How does a binder grip a surface with so little to hold? This site on a YdhG-like domain-containing protein from Actinomycetes offers an alanine-rich helix face with one methionine, bordered by charged side chains, a loop and a short strand. Any polar group buried there gives up its water and needs a new partner.

The target sequence: MAQNPTVEEFLATLDHPRADDVRRLRAAIMASNADLTEHVKWKAPSFCARGVDRVTFRLFPEDHLQLVFHRGAKPQETAGFAFGDDTGLLRWADTDRAVLTLGDSADVAAKQDAIVALVERWVRV

The starting binder, a nanobody numbered sequentially along its chain: QLQLVESGGGLVQAGGSMRLSCAASRNIGDYASGWHRQAPGKQRELVAKIFEEATYYADSVKGRFTISRDNTKNTVYLQMNSLKVEDTAVYYCAAQRPSGRPYYWGQGTQVTVSS

This is the structural model for those sequences.
């Protein structure tokens, strides 16, 4: 019955021990060179390129802080798909789906620039 | 609708400084705002962007350019120092709501850096 909240509305009521880190990462990603929009999907902020969800927070269950790198719900051509992760931050769950896991706030701060750079490259493929 | 008007462009010698201003017709504090540039024969590129407390700079301008915002004046600034001939371009102010498209664009202001 309730309308899907905006990301801003979602964050305003988010009860998560790392809510400040989520807000910082969201701002950094939206400030980046990627041409992104945002909405709430699967109870988390999700970043879209050309109308397709590409990077989505995973905040639950527990108090997880992860970013899921994906190419949307629709199957994409995966033959010959490759993405060079020179950071080592991505753990691949499938050919074109990866998870980046973050620890404490110091870990988030240390990785923020690398994450933004990964997102910028990722949303182009 | 949101209107963006750039000012401050012109001719400057290499090594010089210049500040661009972008006046918005209303509050843009909740927008992602920034500066793009387009040199002759090239694609428009993002130069700098600000959203909430986060900033981004293209590698070619890091350490030389600074974006800032004064929300009480609905104005976004680009301070450009140590200018190079390669910085010659039309500079466009842009603003985008996080949830939607399109970007709002200014008319552009020419910046010409002479050697």
């Amino acid at each position: 019955m309730a309308q899907n909240p905006t990301v801003e509305e979602f964050l305003a009521t988010l009860d998560h021990p790392r809510a400040d880190d989520v807000r910082r990462l969201r701002a950094a990603i939206m400030a980046s060179n990627a041409d992104l929009t945002e909405h709430v999907k699967w109870k988390a902020p999700s970043f879209c390129a050309r109308g397709v969800d590409r990077v989505t927070f995973r905040l639950f269950p527990e108090d997880h802080l992860q970013l899921v790198f994906h190419r949307g719900a629709k199957p994409q051509e995966t033959a010959g798909f490759a993405f060079g992760d020179d950071t080592g931050l991505l753990r691949w769950a499938d050919t074109d789906r990866a998870v980046l896991t973050l620890g404490d706030s110091a870990d988030v701060a240390a990785k923020q620039d690398a994450i933004v750079a990964l997102v910028e490259r990722w949303v182009r493929v | 609708q949101l209107q963006l008007v750039e000012s401050g462009g012109g001719l400057v010698q290499a090594g010089g400084s210049m500040r661009l201003s972008c006046a918005a017709s209303r509050n843009i504090g909740d927008y992602a705002s920034g500066w793009h540039r387009q040199a002759p024969g090239k694609q428009r590129e993002l130069v700098a962007k600000i959203f909430e407390e986060a900033t981004y700079y293209a590698d070619s301008v890091k350490g030389r350019f600074t974006i800032s915002r004064d929300n009480t004046k609905n104005t976004v600034y680009l301070q450009m120092n140590s200018l190079k001939v390669e910085d010659t371009a039309v500079y466009y102010c842009a603003a985008q709501r996080p949830s939607g498209r399109p970007y709002y664009w200014g008319q552009g202001t020419q910046v010409t850096v002479s050697s």

All structures and outcomes here are computed, and none has been measured. Each variant is built from the best design so far, the template, and compared with it. Edits are always in the binder, and target residues are labelled as such.

The first variant, A32->Y with Q96->I, ranks far lower than the starting template. A32 in CDR1 has no steady contact, and Q96 in CDR3 only grazes target D35 and T37, yet the variant cannot be placed with confidence. Lost contacts hardly explain this; the new side chains may crowd the interface or reshape the loops.

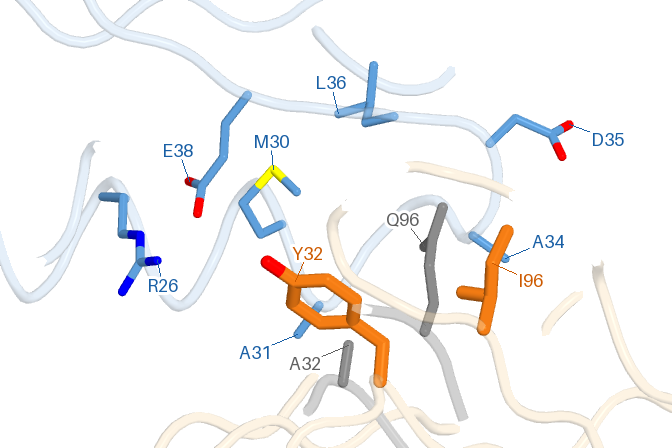
A32->Y and Q96->I near target M30, D35 and E38, with old side chains gray, new ones orange and target residues blue. Throughout, dashed lines are the polar contacts of just the one model drawn; a bond that most other predictions lack is treated as absent in the text.

K49->I with G100->Y scores far below the template. K49 in CDR2 hydrogen-bonds to the backbone of target M30 and S32 and lies against target A31, while G100 in CDR3 just brushes target T37. No reliable pose remains. Isoleucine cannot make those side-chain hydrogen bonds, although replacing a flexible glycine could also hurt.

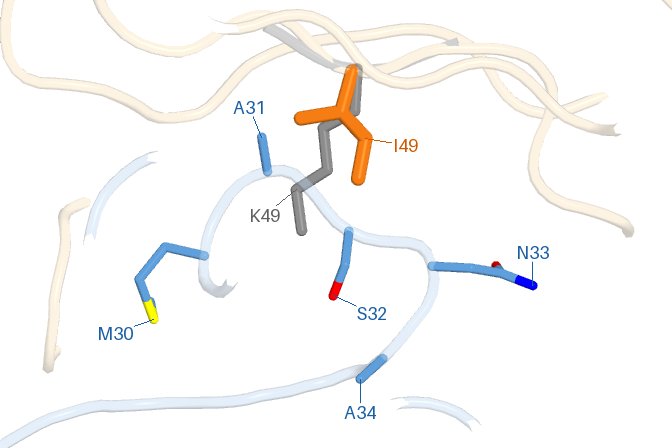
K49->I, laid onto the template's pose, beside target M30, A31 and S32.

With D30->Y and S99->D, the modelled interface improves, and this variant becomes the template. Position 30 in CDR1 goes from no steady contact to grazing target E8, and position 99 in CDR3 stays in light touch with target T37 and E38. Elsewhere, binder Y56 gains a hydrogen bond to target N33. The benefit may be indirect, since neither edit's own contacts account for it.

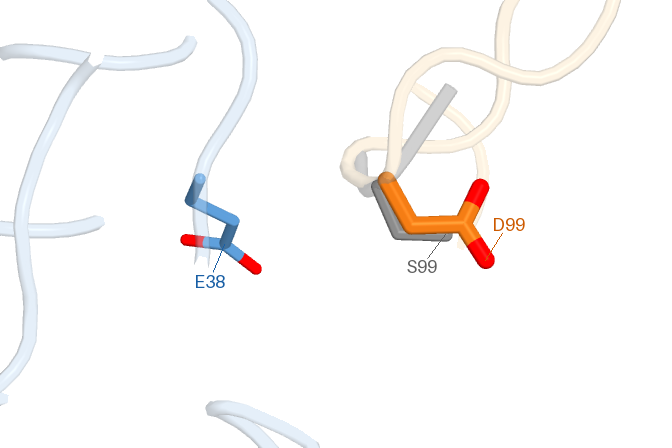
S99->D beside target E38.

F51->Y and Y56->D, both in CDR2, rank far lower. F51 covers target R26, A27, M30 and A31, and Y56 rests on target S32 and N33, bonding to the latter. The variant has no dependable pose. An added hydroxyl may sit badly on the largely nonpolar helix face, and aspartate lacks the reach and surface of a ring.

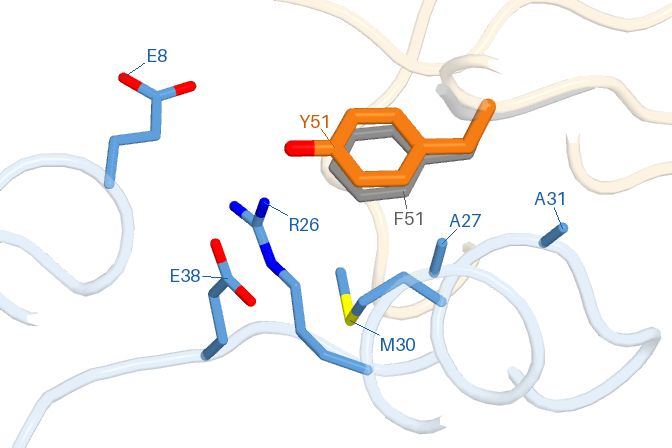
F51->Y, laid onto the template's pose, over target R26, A27, M30 and A31.

The combination of Y30->S, E52->Y and P102->D scores above the template, and all three edits are carried forward. In CDR2, E52 forms a salt bridge with target R26 and leans on target A27; Y52 instead hydrogen-bonds to target E8. Neither S30 nor position 102 in CDR3 makes a steady contact. The switch of partner is the likeliest explanation, as exposed salt bridges often yield little, but it is not tested alone.

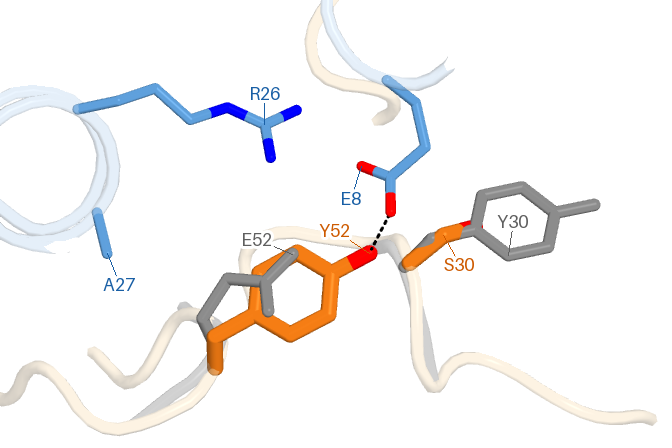
E52->Y and Y30->S with target E8, R26 and A27.

When K49->E, F51->Y and P98->W come together, the modelled interface deteriorates severely. P98 in CDR3 nestles against target E38, and their backbones share a hydrogen bond. Tryptophan could disturb that fit, glutamate at 49 would face backbone oxygens with a negative charge, and position 51 again gains a hydroxyl. With no trustworthy pose, these effects cannot be separated.

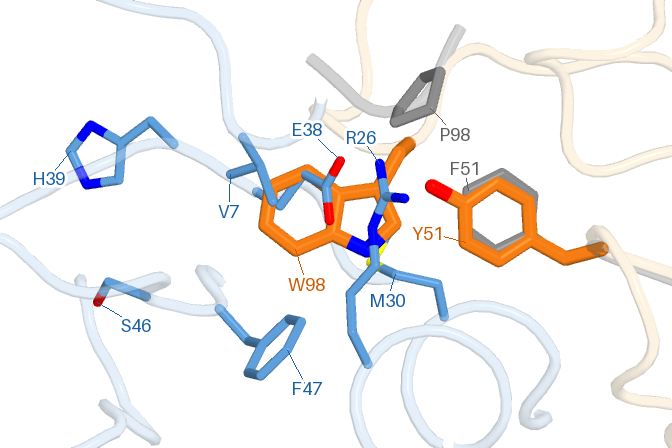
P98->W and F51->Y, laid onto the template's pose, near target R26, M30 and E38.

T55->I with Y56->A ranks far lower. T55 in CDR2 only skims target A31, whereas alanine at 56 removes both the ring lying on the target loop and its hydrogen bond to target N33. That seems the larger loss, though the variant gives no firm pose to inspect.

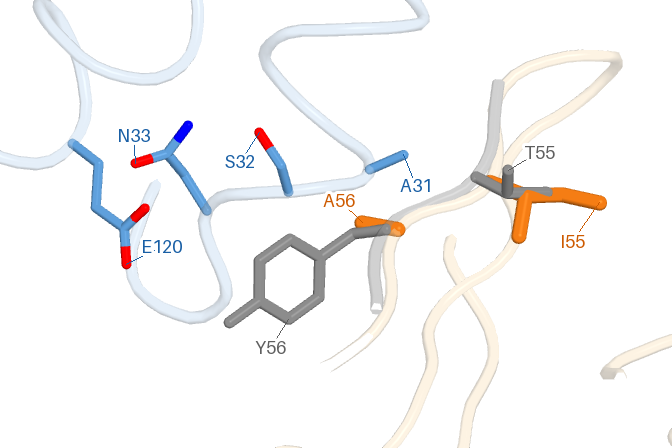
Y56->A and T55->I beside target A31, S32 and N33.

A32->I alone ranks higher and joins the template. The alanine by now just reaches target M30, and isoleucine packs properly against it, while binder F51 loses its contact with target A31. The gain probably comes from burying more of the methionine. Size alone may not suffice, since the earlier tyrosine variant fared badly, albeit with a second edit.

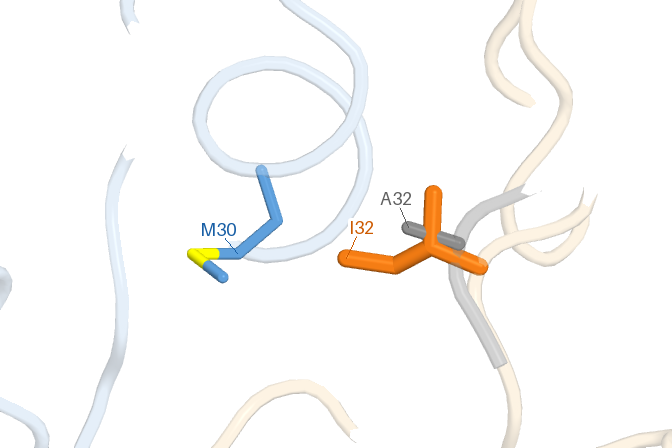
A32->I next to target M30.

Y52->L, Y56->F and G100->D together score far below this template. The first two remove the hydroxyls that can bond to target E8 and N33, and the third puts a charge near target T37. The binder no longer settles convincingly, so keeping a ring at 56 is not enough in this combination.

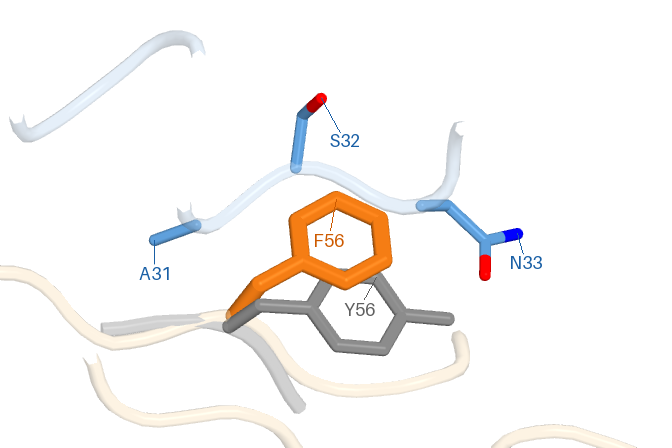
Y56->F with target A31, S32 and N33.

The variant carrying Y52->E, D99->S and G100->S ranks far lower. Here a pose survives: E52 gives up the bond to target E8 and returns to target R26 and A27, while both serines keep the faint contacts of their predecessors. This supports a preference for tyrosine at 52, although altered CDR3 flexibility or charge could contribute.

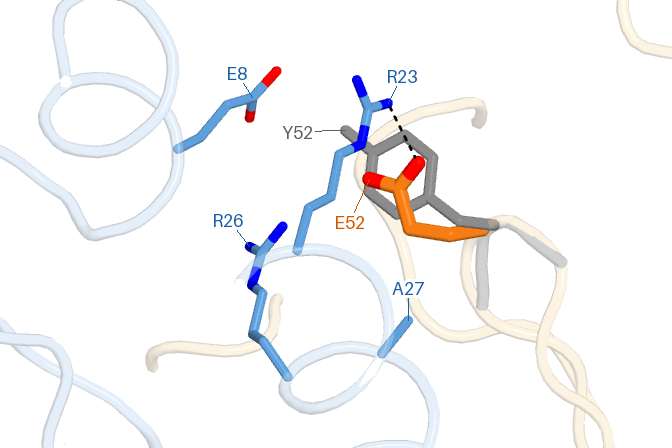
Y52->E among target E8, R23, R26 and A27.

With T55->N, Y56->W and D99->L, the modelled interface deteriorates sharply. Tryptophan is unlikely to reproduce the geometry of tyrosine's bond to target N33, and leucine brings a greasy side chain beside polar target T37 and E38. Position 55 has little contact to lose. The placement is uncertain, so these remain inferences.

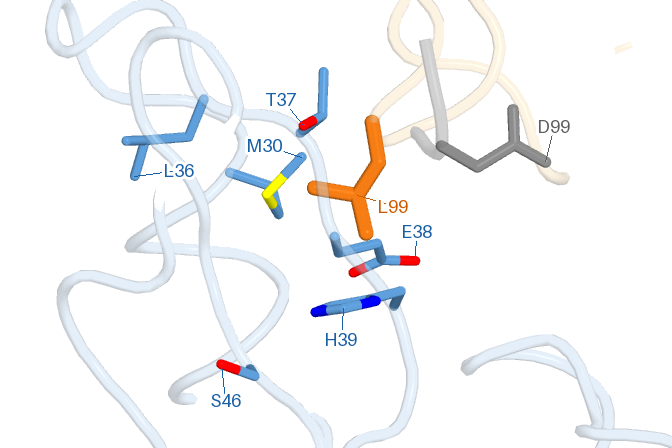
D99->L, laid onto the template's pose, near target T37, E38 and H39.

S30->D, Y52->E and G100->S score far below the template. S30 now grazes target E8 and Y52 bonds to it, so the edits bring two carboxylates toward a third. Yet the starting design holds a pose with both acids and this variant does not, so repulsion is an incomplete explanation. The serine at 100, near target T37, may matter too.

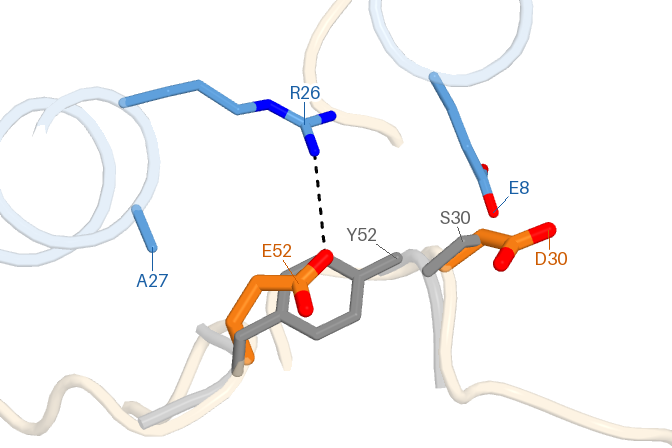
Y52->E and S30->D with target E8, R26 and A27.

P98->L paired with D99->N ranks far lower. D99 has only glancing contacts, while P98 supplies the backbone hydrogen bond to target E38. Leucine has a backbone carbonyl too, so the loss of a credible pose may reflect how proline's ring holds the loop in shape.

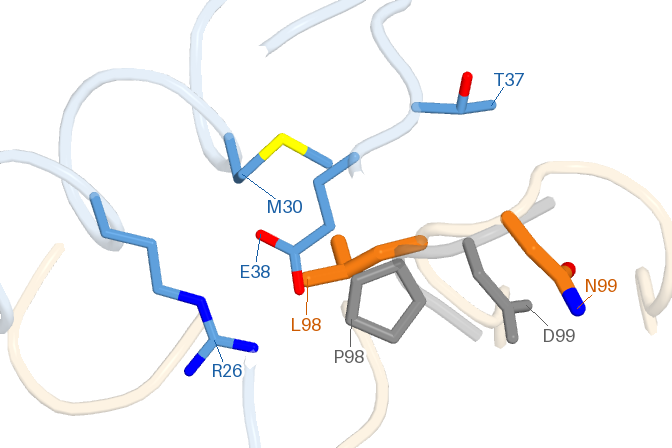
P98->L and D99->N, laid onto the template's pose, beside target T37 and E38.

The single edit K49->M scores far below the template. At this stage K49 lies against target A31 and hydrogen-bonds to the backbone of target S32. Methionine retains a long, flexible chain but lacks the ammonium group, and no reliable pose is found. The charged, hydrogen-donating tip therefore appears to be what counts.

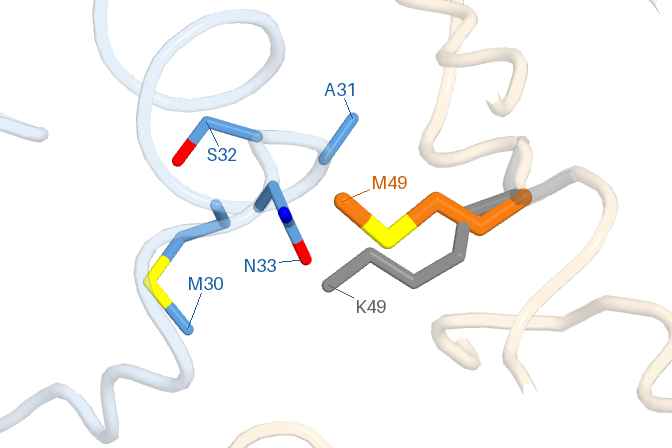
K49->M, laid onto the template's pose, near target M30, A31 and S32.

Under Y52->F and Y56->P, the modelled interface deteriorates badly. Phenylalanine cannot hydrogen-bond to target E8, and proline removes the side chain that engages target N33 while possibly distorting the binder's backbone. Either could account for the poorly defined complex.

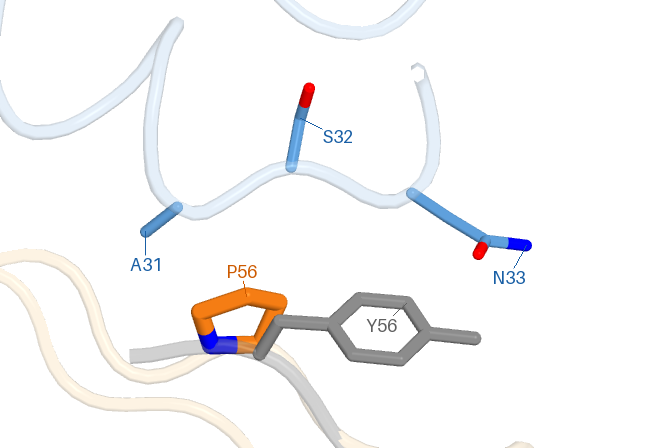
Y56->P, laid onto the template's pose, by target A31, S32 and N33.

K49->Y with P98->N ranks far lower. A rigid ring replaces the amine that reaches target S32, and the residue against target E38 loses its backbone constraint. Two separate attachment points change at once, and the binder finds no convincing position.

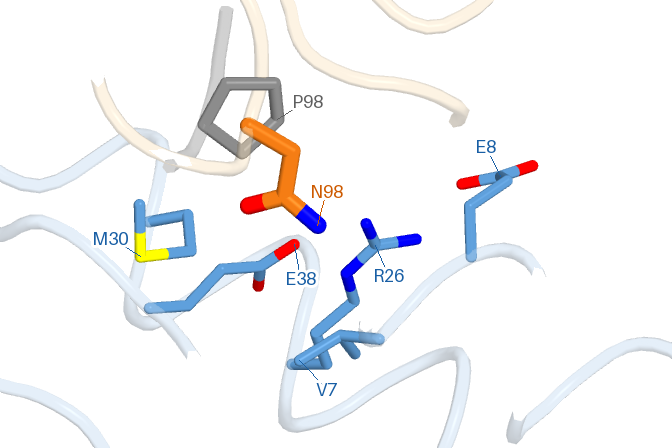
P98->N, laid onto the template's pose, with target R26, M30 and E38.

K49->Q with P98->I scores far below the template. Glutamine could in principle donate a hydrogen bond to target S32, but it is shorter and neutral. Isoleucine offers target E38 a nonpolar surface without proline's ring. Neither resemblance is enough to preserve a dependable pose in this pairing.

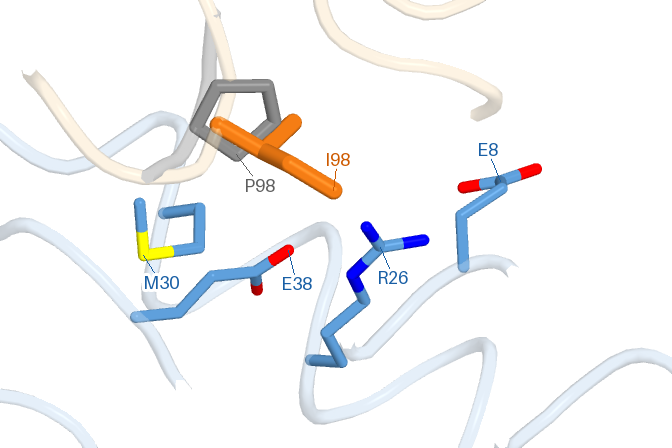
P98->I, laid onto the template's pose, near target R26, M30 and E38.

F51->S by itself ranks far lower. The phenyl ring spans target R26, A27 and M30, and with serine the binder cannot be confidently placed. A small polar side chain presumably leaves the nonpolar centre of the interface unfilled.

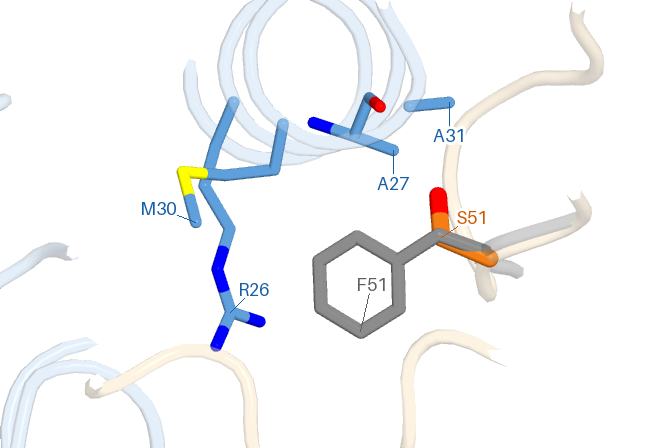
F51->S, laid onto the template's pose, over target R26, A27, M30 and A31.

The best design is thus the template established by A32->I. It ranks far higher than the start, has a confidently predicted interface, and carries the net edits D30->S, A32->I, E52->Y, S99->D and P102->D.

Its sequence: QLQLVESGGGLVQAGGSMRLSCAASRNIGSYISGWHRQAPGKQRELVAKIFYEATYYADSVKGRFTISRDNTKNTVYLQMNSLKVEDTAVYYCAAQRPDGRDYYWGQGTQVTVSS

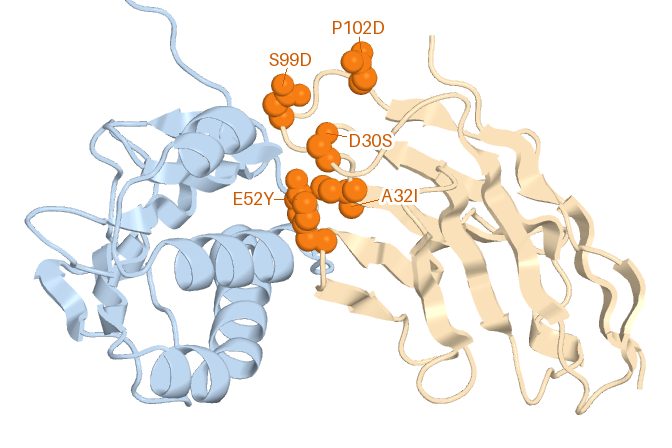
The whole final complex, with the target pale blue, the binder pale orange and side chains that differ from the start as orange spheres.

The predictions favor a nonpolar cover for the target helix, surrounded by well-placed hydrogen bonds. The cover comes from binder F51 over target R26, A27 and M30, an aliphatic I32 against target M30, and the small, untested A54 on target A27 and A28. Around it they favor lysine at 49 for the backbone of target S32, tyrosines at 52 and 56 for target E8 and N33, and proline at 98 for backbone pairing with target E38. Single edits support the choices at 32, 49 and 51, while those at 52, 56 and 98 rest on combined edits. For predicted binding, the changes to avoid are removing the amine at 49, making 51 small and polar, exchanging either tyrosine, and replacing the proline at 98.